# Notebook: a nanobody against a nucleotidyltransferase-domain protein from Bacillaceae

## The chemical problem

The target was a nucleotidyltransferase domain-containing protein from Bacillaceae, possibly one domain of a longer chain.

Target sequence: MYGLSQYSKGELTSIIMSHIDETLDDFDLDIKKIAIIGSRLYGNFHAESDLDIVIEYSGTEREDDVFHNLMEEPLYIDHIKVDFLPYWDLNGEGIGNRKHIVLFDDSYHYY

The binder was a nanobody, which reaches its target mainly through three loops, CDR1 to CDR3.

Starting nanobody: QVQLVETGGGLVQAGGSLRLSCVASGGTSSITAMGWFRQAPGKERDFVAGISIKKGRTYYQDSVKGRFTISRDNAKNTVYLQMNSLKPEDTAVYYCKAIKRSPDSPREVSSVWGRGTLVTVSS

Predicted starting complex, target first:
């Protein structure tokens, strides 16, 4: 991953999960998948481009409430802003046909 | 300033077990996650397992799932790695890592590494 190649998938997952745990502490949600999308997966991104992260979750929380709370508490990794794109898993697959790198996938183990 | 000290490394036969410990000290309230990485000779440092501090979510590299278990004792600021069914390919220096909020910019995170502990698995 350009601009963050010193970080492993596991390290990025840990950073993102700890941020979600702190920011959405009071929310009733369960993270099912985390993936990288956006311009950093293509050869034409700028070094200062945001890191776009899809979060697929289950639970009772509305997507716009999750989005708003994550945007109110931004996360930076090596001065790169992380842009979160939350998708409730019952609305379908949020990644769709986009190029992506899966960081975390718990979608077939726990209910 | 956060400091991490690993213990529990050593020599073990394949199929055996070891438990690694990582004690965190200094400014530990800023720690949001801890984990284990390993570096085999001639290889890059690779992720092994991680745990978030607040909710205790755990993450594992696929090659260690089912064999290794990460856990934390919050009262002791200690993270453990229980390693079972060890294989020669698990031989490496194991490093503890903490992710913490930067004091000047709390929305920025940074990493703190331990000194490492050697694990050797003989066939």

Both chains are numbered sequentially from the first residue shown. Nothing here was measured: the structures, and every verdict on binding, came from a structure prediction model's own scoring of the interface.

The site posed a mixed problem. Target helices offered acids (E11, D21, E22), small polar residues (S14, S18) and greasy ones (I15, M17), with D25 in a nearby loop. A binder had to answer the charge without wasting the greasy surface. In the starting model, CDR2 supplied K54, K55 and R57 to the acids and laid Y59 across T13, S14, M17 and F104. CDR3 placed K97 against E11, and I99 and V109 against I15.

Each round tested mutations on the current parent sequence, which changed only when a variant was predicted to bind better.

## Round 1: S52R, R101G, S111G

Introducing S52R, R101G and S111G together into the binder was predicted to lower its affinity for the target by a large margin, so the parent sequence stayed. In the parent, CDR2's S52 hydrogen-bonded to target D21, while CDR3's R101 paired with E22 and hydrogen-bonded to H19; S111 made only slight contact with E11. The variant had no reliable modelled pose. Losing R101's charge may have hurt, but the three changes cannot be separated.

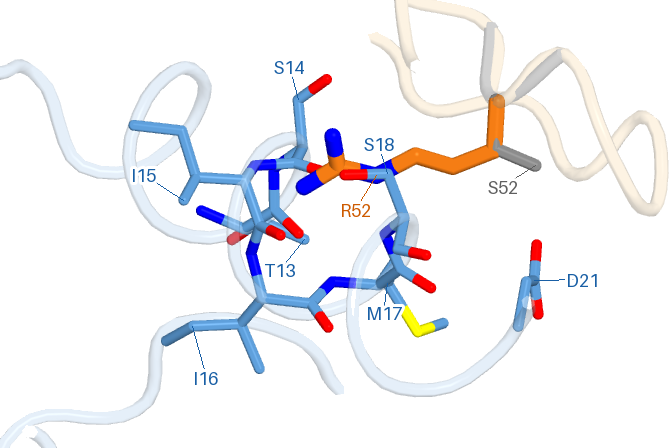
Close-up of S52R (orange) laid onto the earlier pose, with S52 in gray and target residues including S14, M17, S18 and D21 in blue. These views use one predicted model apiece and draw its polar contacts as dashes; the text follows the consensus of the predictions, so the two can differ.

## Round 2: T32V

What happened to predicted binding with T32V was that it stayed put, near enough, and the mutation was not carried forward. T32, in CDR1, hydrogen-bonded to target S18 and rested on E22. V32 kept contact with both residues but lost the hydrogen bond, as valine's side chain cannot form one. Similar size may have compensated.

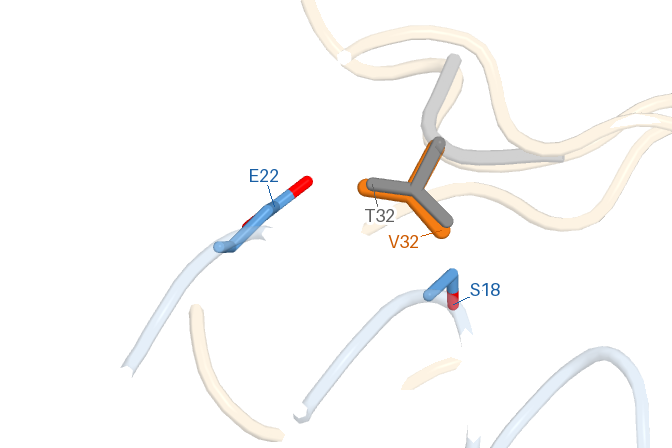
Close-up of T32V with target residues S18 and E22.

## Round 3: R107M

The R107M variant — no gain, no loss, by prediction; the parent sequence stood. In CDR3, R107 leaned on target P74, hydrogen-bonded to the backbone of E72 and shared a backbone-to-backbone hydrogen bond with Y76. M107 kept all but the E72 bond. That side-chain bond probably contributed little.

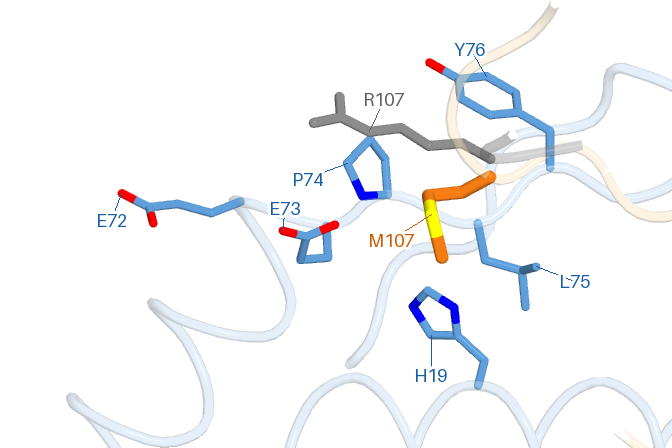
Close-up of R107M with target residues including E72, P74 and Y76.

## Round 4: K54V, Y59S

The paired K54V and Y59S substitution was predicted to reduce affinity for the target, and was dropped. Both positions are in CDR2. K54 had formed a salt bridge with target D25 and touched D21 and E22; Y59 had covered T13, S14, M17 and F104. Valine has no charge and serine little surface, a likely double loss, though no dependable pose showed what replaced them.

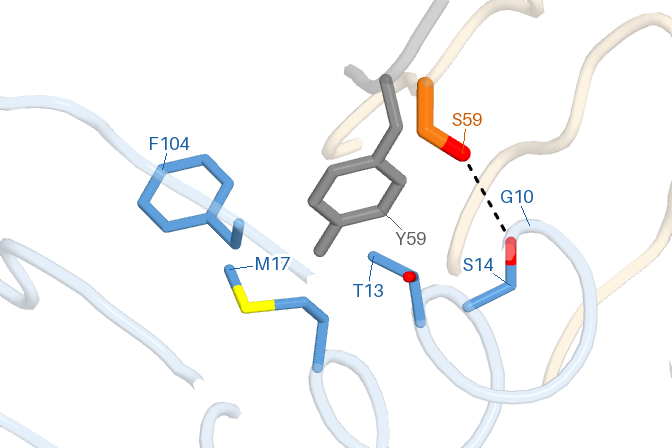
Close-up of Y59S with target residues G10, T13, S14, M17 and F104.

## Round 5: I99K, R107W

Introducing I99K and R107W into the binder was predicted to lower its affinity for the target; the parent sequence was kept. Both lie in CDR3. I99 had nestled against S14 and I15, and R107 had held P74, E72 and Y76. A charged lysine probably suited greasy I15 poorly, but tryptophan came with it, and the variant's pose was too uncertain to apportion blame.

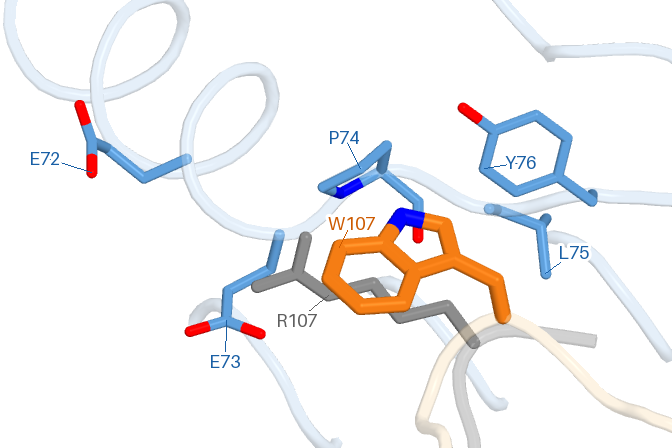
Close-up of R107W laid onto the earlier pose, with target residues including E72, P74 and Y76.

## Round 6: I99L, S111I

What happened to predicted binding with I99L plus S111I was that it went down, and neither mutation was retained. I99 had touched target S14 and I15; S111, further along CDR3, had only grazed E11. Both replacements were greasy, so lost hydrophobicity was not the explanation. Without a trustworthy pose, the contacts offered no other.

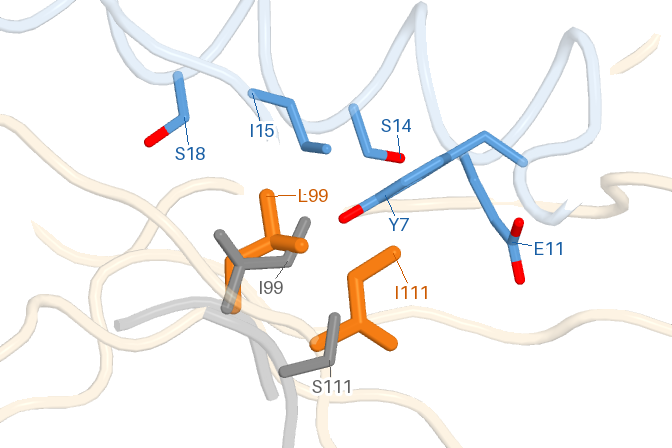
Close-up of I99L and S111I with target residues including E11, S14 and I15.

## Round 7: V109N

The V109N variant — drop; it was predicted to bind the target worse. V109, in CDR3, had rested against target I15. Asparagine is similar in size but polar, and a polar side chain was probably a poor partner for isoleucine. No confident model of N109 was available to confirm this. The parent sequence was unchanged.

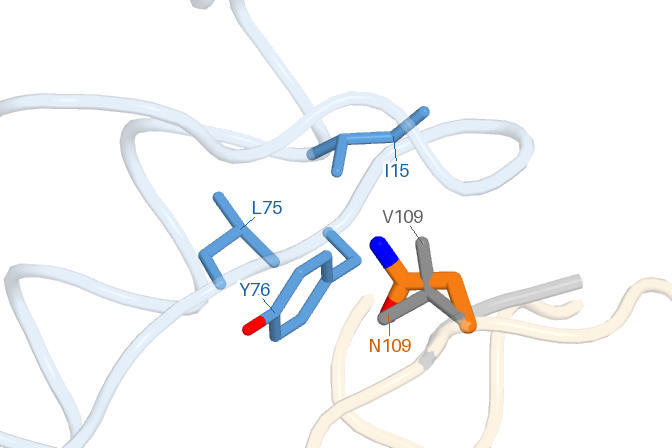
Close-up of V109N with target residues I15, L75 and Y76.

## Round 8: S52K

The S52K substitution was predicted to reduce affinity for the target severely, and was discarded. It was a single change, at the CDR2 serine that hydrogen-bonded to D21. Although D21 is acidic, K54, K55 and R57 already addressed it, so another positive charge may have been more burden than help. The new side chain's position could not be modelled with confidence.

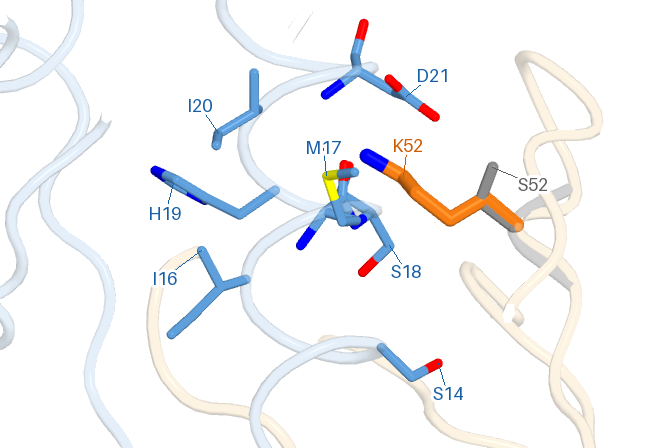
Close-up of S52K laid onto the earlier pose, with target residues including S14, M17, S18 and D21.

## Round 9: K97R, S111Y

Introducing K97R and S111Y into the binder was predicted to raise its affinity for the target, and the pair became the new parent sequence. In CDR3, R97 preserved K97's salt bridge with E11. Y111 reached I15, where S111 had made almost no contact; its larger aromatic surface plausibly helped. K54 also gained a salt bridge with E22, while T32 and R101 lost hydrogen bonds to S18 and H19. The two mutations' shares remained unknown.

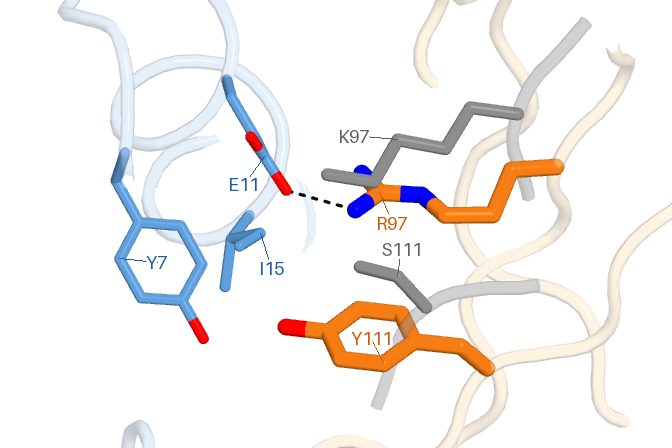
Close-up of K97R and S111Y with target residues Y7, E11 and I15.

## Round 10: S52E

What happened to predicted binding with S52E was that it went up, and E52 was carried forward. In this parent, S52 hardly touched D21. E52 packed against S14 yet sat near D21, acid beside acid. The whole pose shifted: Y59 gained contact with G10, and R97 hydrogen-bonded to the backbone of Q6. The negative charge may have eased crowding among the CDR2 positive charges, but the contacts did not settle it.

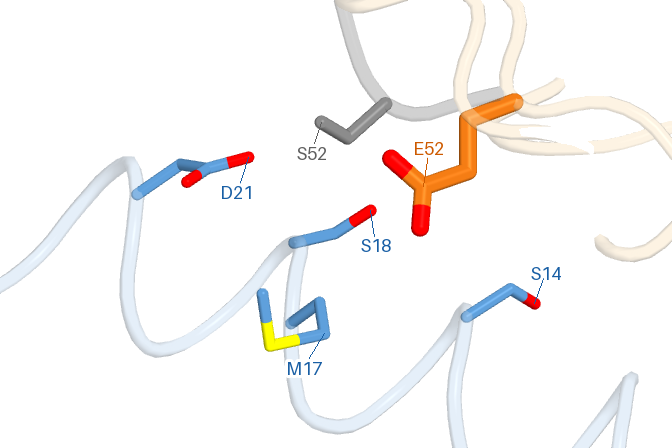
Close-up of S52E with target residues S14, M17, S18 and D21.

## Round 11: E108T, S110R, Y111F

The variant carrying E108T, S110R and Y111F — drop; it was predicted to bind the target far worse. All three are in CDR3. E108 had contacted Y76 and hydrogen-bonded to H79, S110 had skimmed Y7 and D78, and Y111 had packed on Q6 and Y7. Threonine's loss of the acid may have mattered, but the pose was unreliable and the mutations came together. The parent sequence stayed.

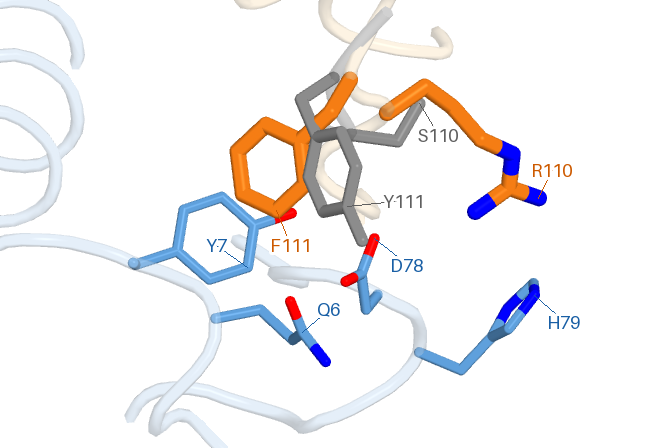
Close-up of S110R and Y111F laid onto the earlier pose, with target residues Q6, Y7, D78 and H79.

## Round 12: A33V, E52T, Y59H

The combined A33V, E52T and Y59H substitution was predicted to enhance affinity for the target, and became the parent sequence. In CDR1, V33 packed on S14 and S18, where A33 had scarcely reached S14. In CDR2, T52 hydrogen-bonded to D21 and touched M17, replacing the like-charge approach of E52. H59 kept Y59's contacts with G10, T13 and S14, and added M17, F104 and hydrogen bonds to S14 and the backbone of G10. Better polar matching was a plausible reason, though the pose moved and no single mutation could claim the gain.

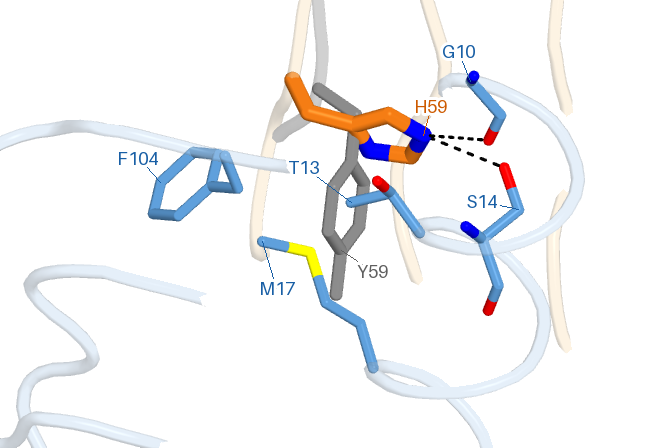
Close-up of Y59H, with the old binder laid onto the new pose, and target residues G10, T13, S14, M17 and F104.

## Round 13: E108D

Introducing E108D into the binder was predicted to keep its affinity for the target about where it was, and the parent sequence stayed. E108, in CDR3, no longer had a lasting target contact; D108 just grazed H79. Swapping one acid for a shorter one at a loosely engaged position probably changed little.

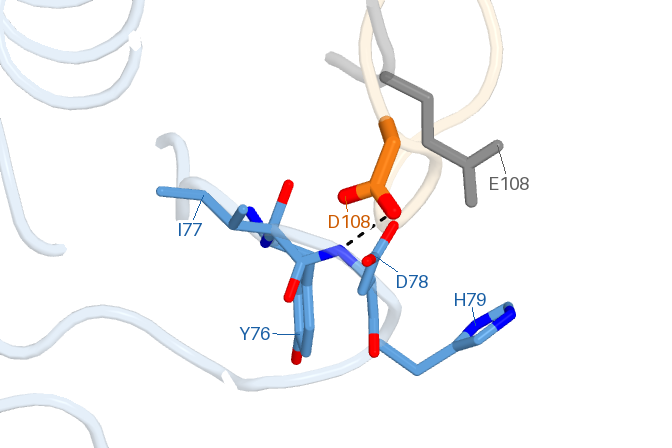
Close-up of E108D with target residues Y76, I77, D78 and H79.

## Round 14: T52V, K55H

What happened to predicted binding with T52V plus K55H was that it went down sharply, and both were rejected. T52 lost its hydrogen bond to D21, valine touching S14 and S18 instead. K55 had hydrogen-bonded to the backbones of L24, D25 and F27; H55 kept only contact with D21. Lost polar contacts in CDR2 probably contributed, but not separably.

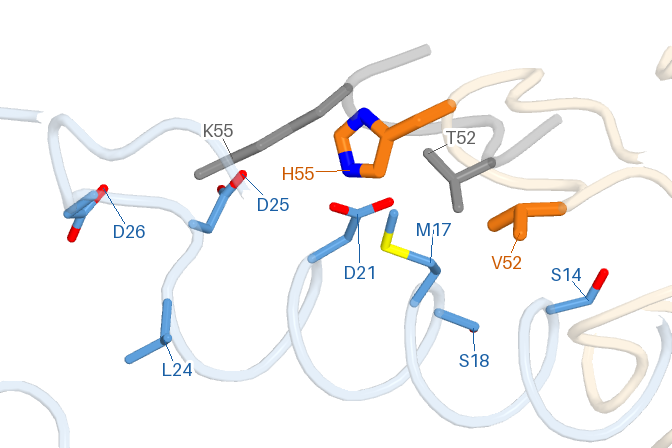
Close-up of T52V and K55H with target residues including S14, S18, D21 and D25.

## Round 15: T32V, E108D, Y111G

The T32V, E108D and Y111G variant — no gain, no loss, to a close approximation, in the prediction; it was not carried forward. V32 met S18 through its backbone. D108 hydrogen-bonded to H79, and G111 still brushed Y7. In this parent, Y111 had itself only brushed Y7 and I15, so removing its side chain may have cost little.

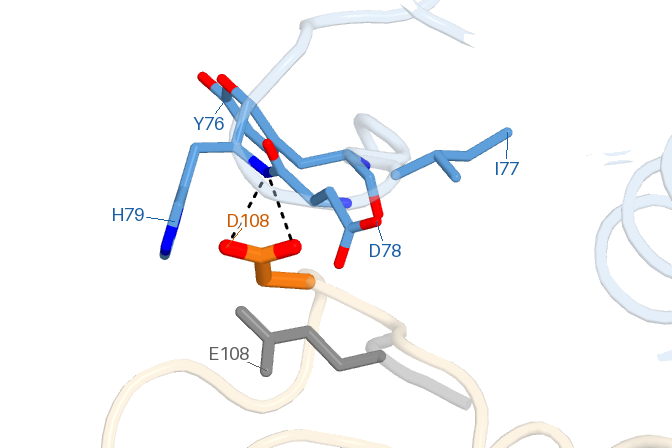
Close-up of E108D, from the triple variant, with target residues Y76, I77, D78 and H79.

## Round 16: T52L, K55G, T58P

The T52L, K55G and T58P substitution was predicted to reduce affinity for the target drastically, leaving the parent sequence in place. All three changes fell in CDR2. L52 lost the D21 hydrogen bond and touched S14; G55 had no lasting contact, and nor did P58, where T58 had lightly met M17 and F104. Losing K55's charged side chain probably hurt, but the pose shifted and the effects were entangled.

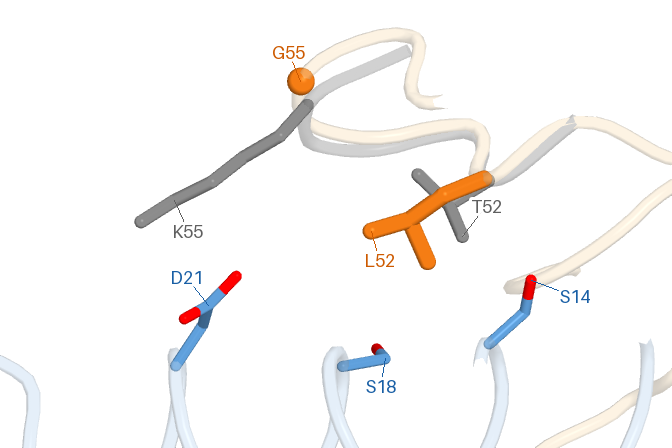
Close-up of T52L and K55G, with the old binder laid onto the new pose, and target residues S14, S18 and D21.

## Round 17: P103G

Introducing P103G into the binder was predicted to keep its affinity for the target much the same, so P103 was retained. This CDR3 residue had no lasting target contact before or after, which plausibly explains the indifference.

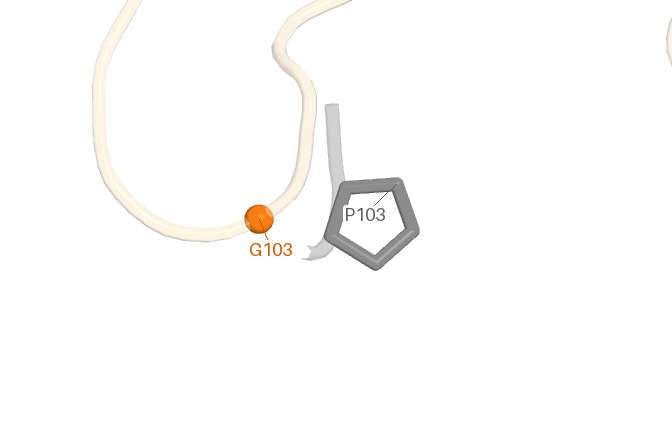
Close-up of P103G, with no target residue close enough to be drawn.

## Round 18: V33A, H59Y, R107W

What happened to predicted binding with V33A, H59Y and R107W was that it went down, and the parent sequence stood. A33 made only light contact with S14 and S18. Y59 kept a hydrogen bond to S14 but lost G10. W107 gained contacts with H19, E73 and P74, so added aromatic surface there did not rescue the set. Weaker polar contact at 59 may have contributed.

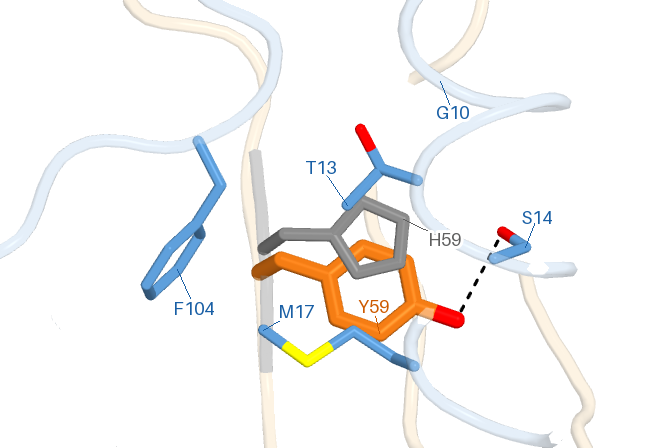
Close-up of H59Y with target residues G10, T13, S14, M17 and F104.

## Round 19: T32V, P106I, E108D

The T32V, P106I and E108D variant — no gain, no loss of note, as computed, and not adopted. V32 lost T32's hydrogen bond to S18. In CDR3, I106 gained contact with Y76, and D108 hydrogen-bonded to H79 while sitting near like-charged D78. Gains and losses may have cancelled.

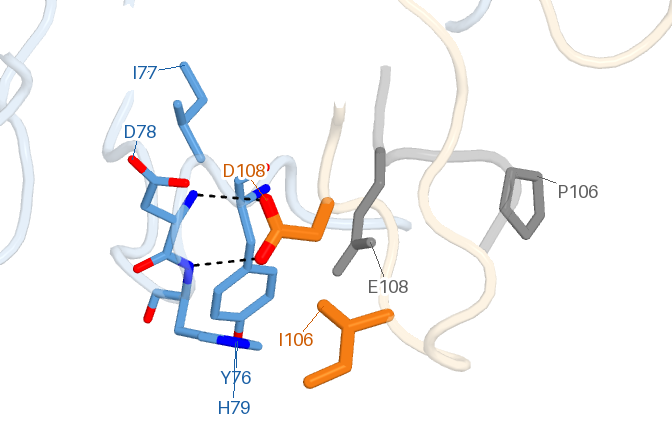
Close-up of P106I and E108D with target residues Y76, I77, D78 and H79.

## The final design

The best design was the parent sequence set in round 12, carrying A33V, S52T, Y59H, K97R and S111Y relative to the start. It was predicted to bind far better than the starting nanobody, with moderate confidence in its modelled interface.

Final nanobody: QVQLVETGGGLVQAGGSLRLSCVASGGTSSITVMGWFRQAPGKERDFVAGITIKKGRTHYQDSVKGRFTISRDNAKNTVYLQMNSLKPEDTAVYYCRAIKRSPDSPREVSYVWGRGTLVTVSS

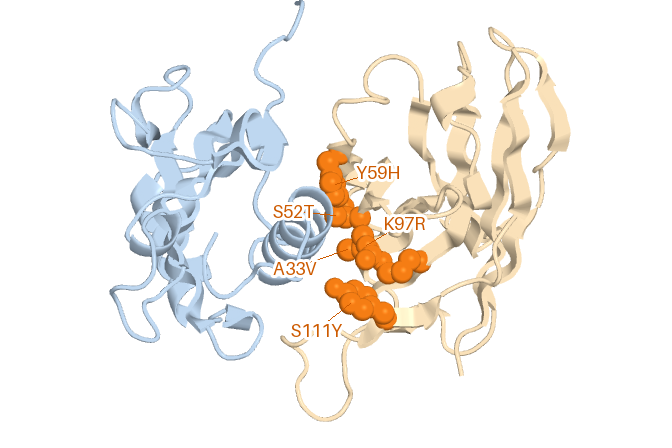
The whole final complex, target pale blue and binder pale orange, with side chains that differ from the start as orange spheres.

## What this target wants from a binder

The predictions favor a CDR2-centered interface. Position 52 wants a modest polar side chain: threonine reached D21 in the best design, and glutamate also beat serine. Lysine alone was strongly unfavorable there; arginine, valine and leucine appeared only in failing combinations. Long, positively charged K54, K55 and R57 suit the acids D21, E22 and D25. Replacements at 54 and 55 came only in losing sets, so their value is likely but not isolated.

Position 59 favors a ring that can also hydrogen-bond, with histidine ahead of tyrosine, though only in combinations. V33 adds a small greasy contact beside S14 and S18, again without isolated proof. In CDR3, a positive charge at 97 answers E11, and V109 should stay greasy, since asparagine alone was predicted to weaken binding. I99 is best left alone, although its replacements were never tested singly.

Positions 32, 103 and 108 tolerated T32V, P103G and E108D. R107M was also tolerated, but both sets containing R107W lost. The value of Y111 is unsettled: it arrived in a winning pair, yet glycine there, in a set, cost little. Above all, the predictions advise against adding positive charge at 52 or trading CDR2's polar contacts for purely greasy ones.